# Fitting a minibinder to ribonuclease P protein component 4

The starting design is a 68-residue minibinder that lays its second helix along a largely helical, arginine-rich face of ribonuclease P protein component 4 from Methanosphaera stadtmanae.

Target sequence: MSRRKRPNWINTIALERMQILFEQAEKEFSKHPERSDRYVKLTRNISTKYNIPLPNYWRGRFCKNCNKFLKPGSNLRVRLSNNTISRKCLECGDLKKVPYTKKN

Starting design: GVEAIVERARRAAEAAARAYVKSVVRRHMSEDSEDFQDYYDDLLDLQLEFNNVMVQDFREDLLEAEAQ

Here is the predicted structure of the unmutated complex.
Amino acid sequence: MSRRKRPNWINTIALERMQILFEQAEKEFSKHPERSDRYVKLTRNISTKYNIPLPNYWRGRFCKNCNKFLKPGSNLRVRLSNNTISRKCLECGDLKKVPYTKKN
Amino acid sequence: GVEAIVERARRAAEAAARAYVKSVVRRHMSEDSEDFQDYYDDLLDLQLEFNNVMVQDFREDLLEAEAQ
Repeated sequence: MSRRKRPNWINTIALERMQILFEQAEKEFSKHPERSDRYVKLTRNISTKYNIPLPNYWRGRFCKNCNKFLKPGSNLRVRLSNNTISRKCLECGDLKKVPYTKKN
Repeated sequence: GVEAIVERARRAAEAAARAYVKSVVRRHMSEDSEDFQDYYDDLLDLQLEFNNVMVQDFREDLLEAEAQ
């Protein structure tokens, strides 16, 4: 089928599904973390399929290296050090460092 | 068994998804529209992918209950 402009109402439904998946991922994580990981995979597939950026509430809530759902204080370690926020995925060891003191 | 129950649930969820998607697309265009089938297929694909994940969770719940 020829490429066509995707109407806003389809994008709205896709975004709604991403929100539901996030809420389920939060809910299931403590008892069934593997379900939360499946929701990450589905959310990223929706984002790619419809070319829609992930909403802000997903920010930092999955590991881009191992694709697992991240919960700070559980499988995500966040530390503040001199001018840096360090975020480590405890599932695969992936480490991201972000400047802390930047003011804009 | 569990697999028979899951298969009945999968079929019911698919039937519900088709009805839901049809109703949603009809809300935005006529069934006679040139684009109706394309949007129907696109949204149905999304809904079935979503349903497959939920059905897998349901299967796991049944297997856990059976193991009790």

In the middle of that helix, binder L43, L46, F50 and V53 rest against a strip that includes target I13, I20, L21, L42 and I46. Charge pairs flank them: binder D45 meets target K49, while binder D57, E60 and D61 gather around target R35 and R38. From helix 1, binder V24 and H28 lean on target W9.

The structures and binding changes described here all come from calculation, not experiment. Each mutant is built from and compared with the working design, the best one so far.

## F50D+D57E

What happens when F50D+D57E alters two sites on helix 2?

Prediction: Computed binding holds level, and the starting design stays. Binder F50 lies against target R17, I20 and L21, whereas aspartate keeps only R17, now as a salt bridge. Binder E57 still pairs with target R38 but loses the salt bridge to R35. The new charge pair may offset the losses, though the two mutations cannot be judged separately.

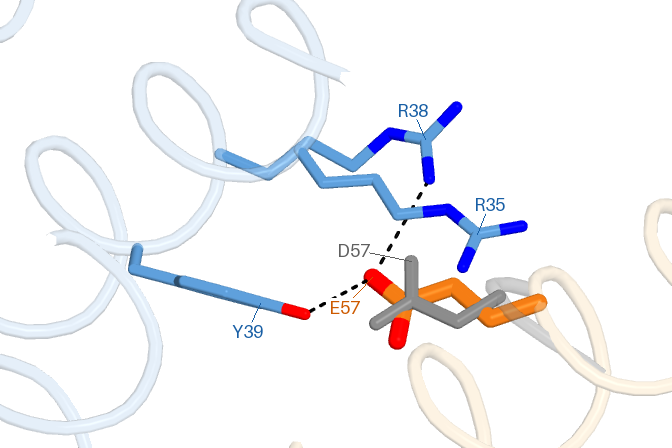
Binder D57E beside target R35, R38 and Y39, with the old side chain gray, the new one orange and target residues blue. Throughout, dashed lines are the polar contacts of just the one model drawn; the text counts only contacts that most of the models share.

## Y39D

How does Y39D, early in helix 2, affect the design?

Prediction: Computed binding goes up, and Y39D enters the working design. The binder's tyrosine touches target P7, W9 and I10. Aspartate gives up W9, keeps the other two and forms a salt bridge with target R4, as binder D35 now does too. A negative charge plausibly suits this basic target loop.

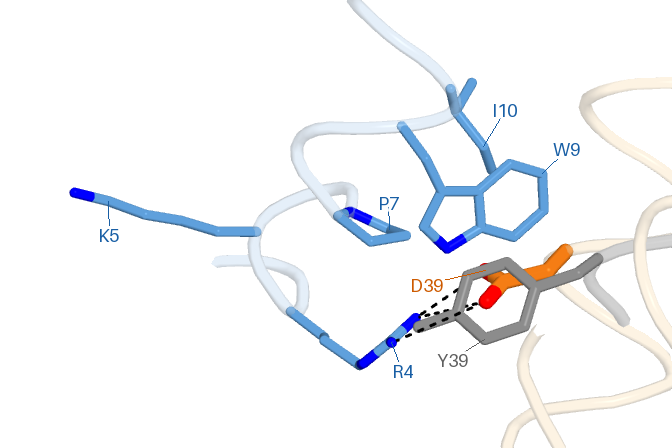
Binder Y39D with target R4, K5, P7, W9 and I10.

## D39I

What does a hydrophobic side chain, D39I, do at the same position?

Prediction: The mutant scores about even with the working design, so D39 remains. Isoleucine contacts target P7, W9 and I10, and the salt bridges from binder positions 35 and 39 to target R4 disappear. Binder D38 picks up target R3, which may compensate. In this setting, the charge at binder position 39 appears dispensable.

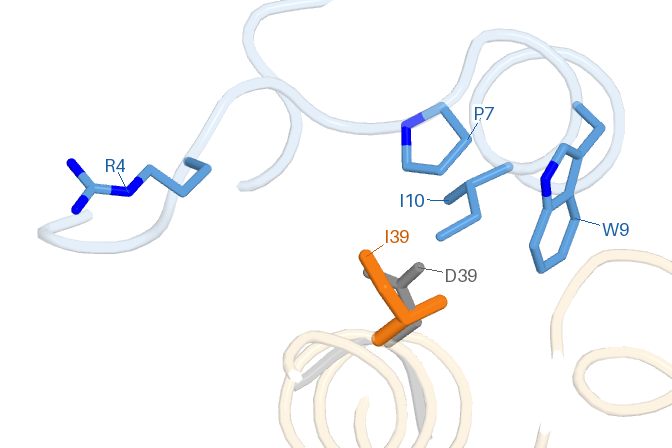
Binder D39I with target R4, P7, W9 and I10.

## D35Y+Q47D

How does D35Y+Q47D fare, removing one acid from helix 2 and adding another?

Prediction: The calculation has no clear preference, and neither mutation is kept. Binder Y35 rests on target R4 without the former salt bridge. Meanwhile, binder position 47 trades its hydrogen bond to target R17 for a salt bridge. The effects could cancel, or both could be small.

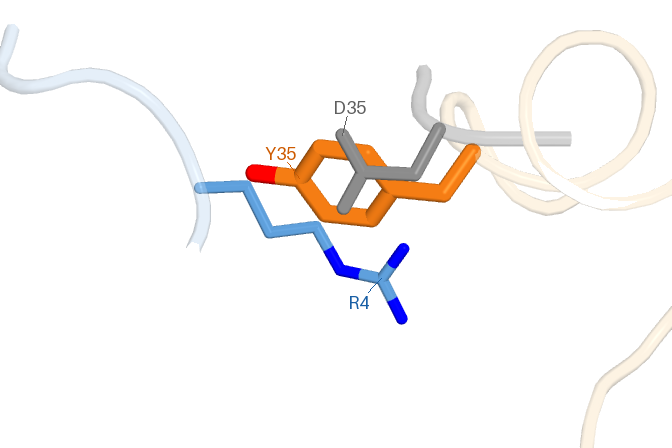
Binder D35Y next to target R4.

## Y20T+F50Q

What if Y20T+F50Q replaces an aromatic ring on each helix?

Prediction: Computed binding goes down sharply, and the pair is dropped. Binder Y20 only grazes target I13 and R17, and threonine finds no lasting contact. Binder Q50 hydrogen bonds to target R17 but gives up the ring's packing against R17, I20 and L21. Binder V24 also leaves target W9. Lost hydrophobic contact with no new salt bridge to target R17 is a likely cause, but neither mutation can be blamed alone.

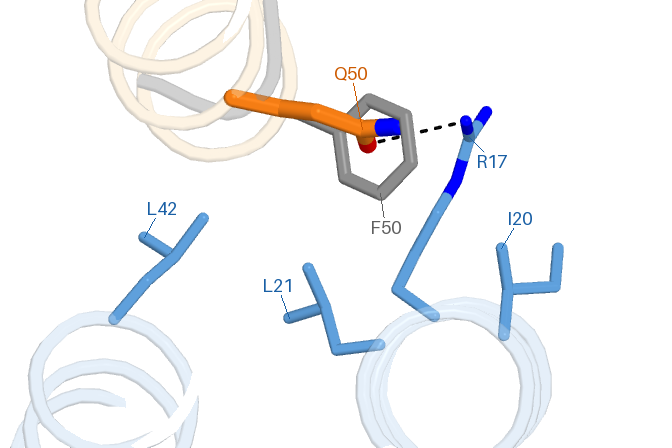
Binder F50Q with target R17, I20, L21 and L42.

## D42W

What comes of placing a large ring on helix 2 with D42W?

Prediction: Predicted affinity hardly moves, so D42 stays. Tryptophan exchanges a salt bridge with target R6 for packing against target S2, R6, I10 and Y50, and the backbone hydrogen bond to Y50 survives. The broader contact may only repay the lost charge pair.

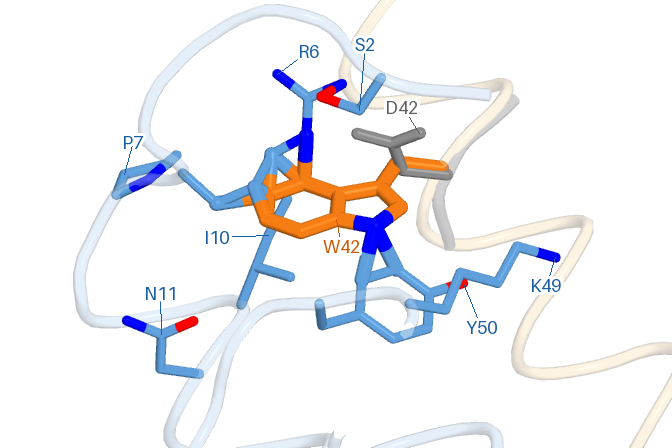
Binder D42W among target S2, R6, P7, I10, N11, K49 and Y50.

## Y20W+D35Y

Where does Y20W+D35Y, with one mutation on each helix, rank?

Prediction: It scores above the working design and takes its place. Binder W20 settles against target I13, which tyrosine only brushes. Binder Y35 keeps contact with target R4 but loses the salt bridge, and binder D39 gains target W9. The larger ring on helix 1 may close a gap over a hydrophobic side chain, although this pair alone cannot assign the credit.

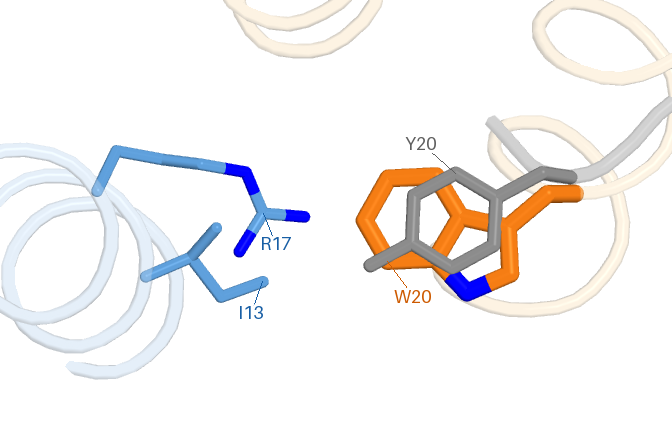
Binder Y20W beside target I13 and R17.

## H28M+D39I

What does H28M on helix 1 do together with D39I on helix 2?

Prediction: Predicted affinity is slightly lower, so neither is carried forward. Binder M28 leans on target W9 just as histidine does. Binder I39 keeps target P7 and W9 but loses I10 and the salt bridge to R4, and binder Y35 also parts from that arginine. Binder D42 pairs with it instead, perhaps softening the loss. The share due to each mutation is unresolved.

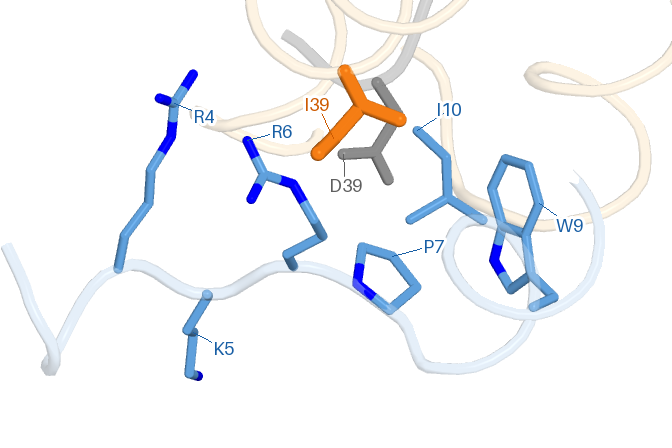
Binder D39I with target R4, K5, R6, P7, W9 and I10.

## Y35D+D45E

How does the design respond when Y35D+D45E restores one acid and lengthens another?

Prediction: Computed binding is essentially unchanged, and the working design stands. Binder D35 regains its salt bridge with target R4. Binder E45 keeps the salt bridge with target K49 and adds some packing there, suggesting that either acid can reach this flexible lysine.

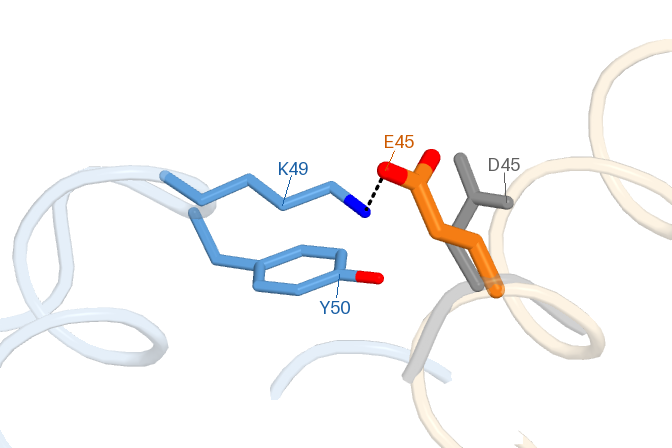
Binder D45E near target K49 and Y50.

## Q56Y

What is the effect of Q56Y, farther along helix 2?

Prediction: The calculation disfavors it, and Q56 is retained. Both glutamine and tyrosine lie against target R38, so the local contacts do not explain the drop. Among the shifts elsewhere, binder D42 loses target R6 and binder L46 loses target R17, but their role is uncertain.

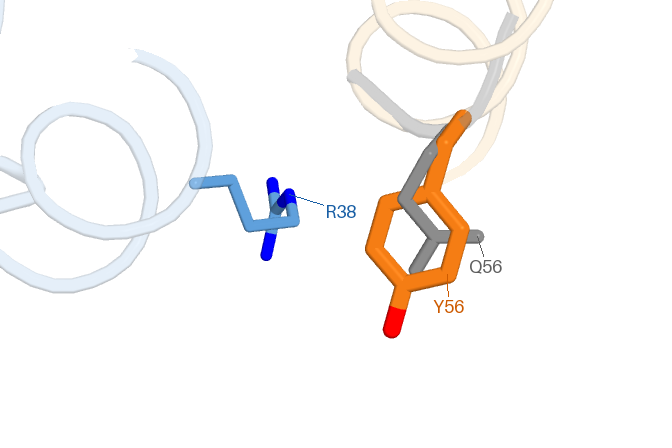
Binder Q56Y next to target R38.

## Y35D

What does Y35D do on its own?

Prediction: The two versions score about the same, and Y35 stays. Both side chains touch target R4, with aspartate adding a salt bridge. Because undoing D35Y makes so little difference, the predicted gain from Y20W+D35Y most likely belongs to the tryptophan.

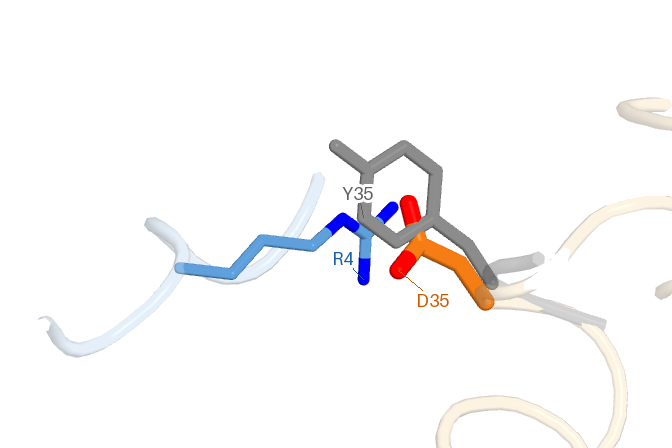
Binder Y35D beside target R4.

## V53I

Does the extra carbon of V53I matter in the middle of the interface?

Prediction: Predicted affinity is about level, leaving V53 in place. Isoleucine preserves valine's contacts with target Y39 and L42 and also reaches target R38. The site seems to have room for the larger residue, but valine may already supply the useful packing.

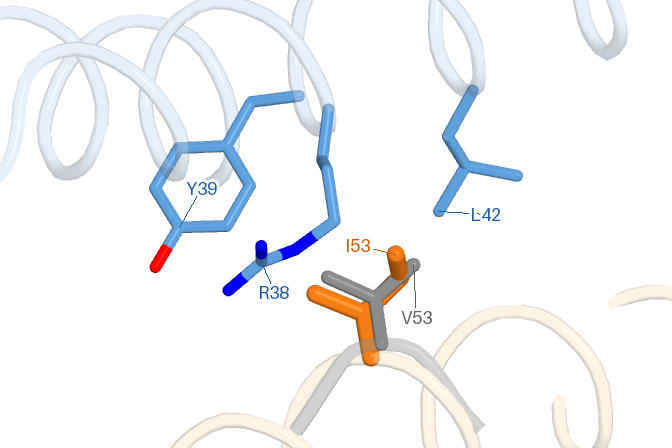
Binder V53I with target R38, Y39 and L42.

## D39V

How does D39V, with its short, branched side chain, compare?

Prediction: It scores below the working design, so the aspartate remains. Valine touches only target W9, giving up P7, I10 and the salt bridge with R4. Binder Y35 loses that arginine too. Valine has neither aspartate's charge nor isoleucine's reach, which may be why it fares poorly here.

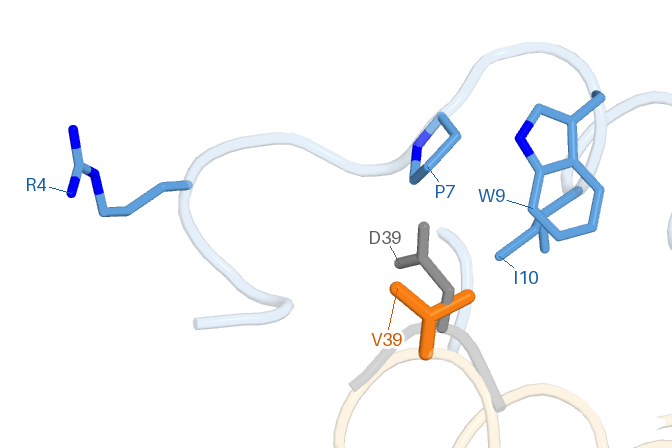
Binder D39V with target R4, P7, W9 and I10.

## E60D

What follows from shortening an acid late in helix 2 with E60D?

Prediction: Computed binding stays much the same, and E60 is kept. Glutamate bridges to target R35 and R38 but sits near the negative charge of target E34. Aspartate avoids that neighbor and pairs only with R38, so reduced repulsion may balance reduced attraction.

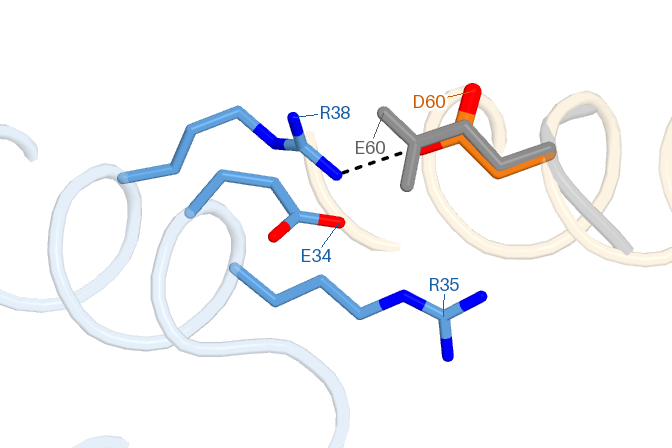
Binder E60D near target E34, R35 and R38.

## M54F

What happens when M54F swaps a flexible side chain on helix 2 for a ring?

Prediction: Predicted affinity is higher, and M54F joins the working design. Methionine makes only glancing contact with target L21 and Y39, whereas phenylalanine sits against both and reaches target Q24. Its broad, rigid ring probably extends the hydrophobic patch formed by binder F50 and V53.

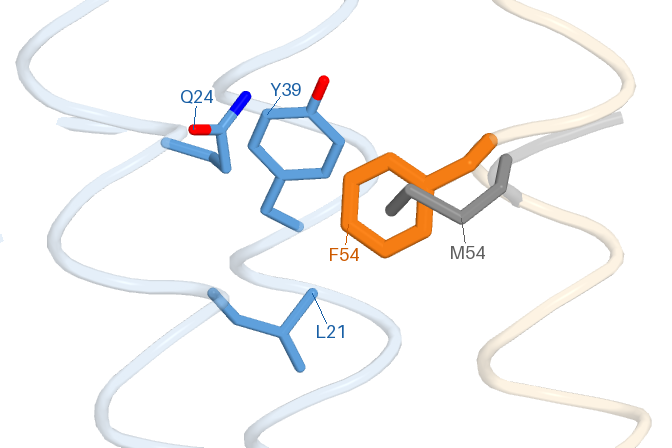
Binder M54F with target L21, Q24 and Y39.

## Y20W+D35Y+Y39D+M54F

The best design overall carries Y20W+D35Y+Y39D+M54F. It scores far above the starting design, and its interface is modelled with confidence.

Final design: GVEAIVERARRAAEAAARAWVKSVVRRHMSEDSEYFQDDYDDLLDLQLEFNNVFVQDFREDLLEAEAQ

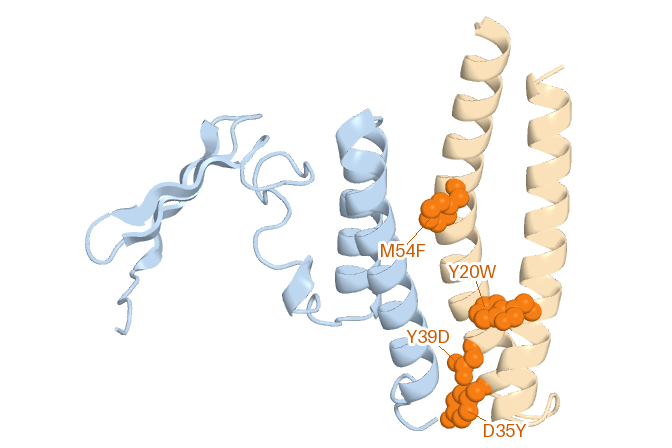
The whole final complex, with the target pale blue, the binder pale orange and side chains that differ from the start as orange spheres.

## What this target wants from a binder

The predictions favor a hydrophobic center with acidic flanks. Large aromatic residues do well where the original side chains only skim the surface: binder W20 against target I13, and binder F54 against target L21, Q24 and Y39. Binder L43, L46, F50 and valine or isoleucine at 53 complete that center.

On one flank, aspartate is the most dependable choice tried at binder position 39, facing target R4, and either acid appears to serve at binder position 45, facing target K49. On the other, acids at binder positions 57, 60 and 61 meet target R35 and R38, with some tolerance for length at 57 and 60. Binder positions 35 and 42 accept either an acid or the aromatic residue tried there.

The calculations argue against valine or the original tyrosine at binder position 39 and tyrosine at 56, and mildly against H28M+D39I. Above all, they disfavor replacing the rings at binder positions 20 and 50 together with smaller, uncharged polar side chains.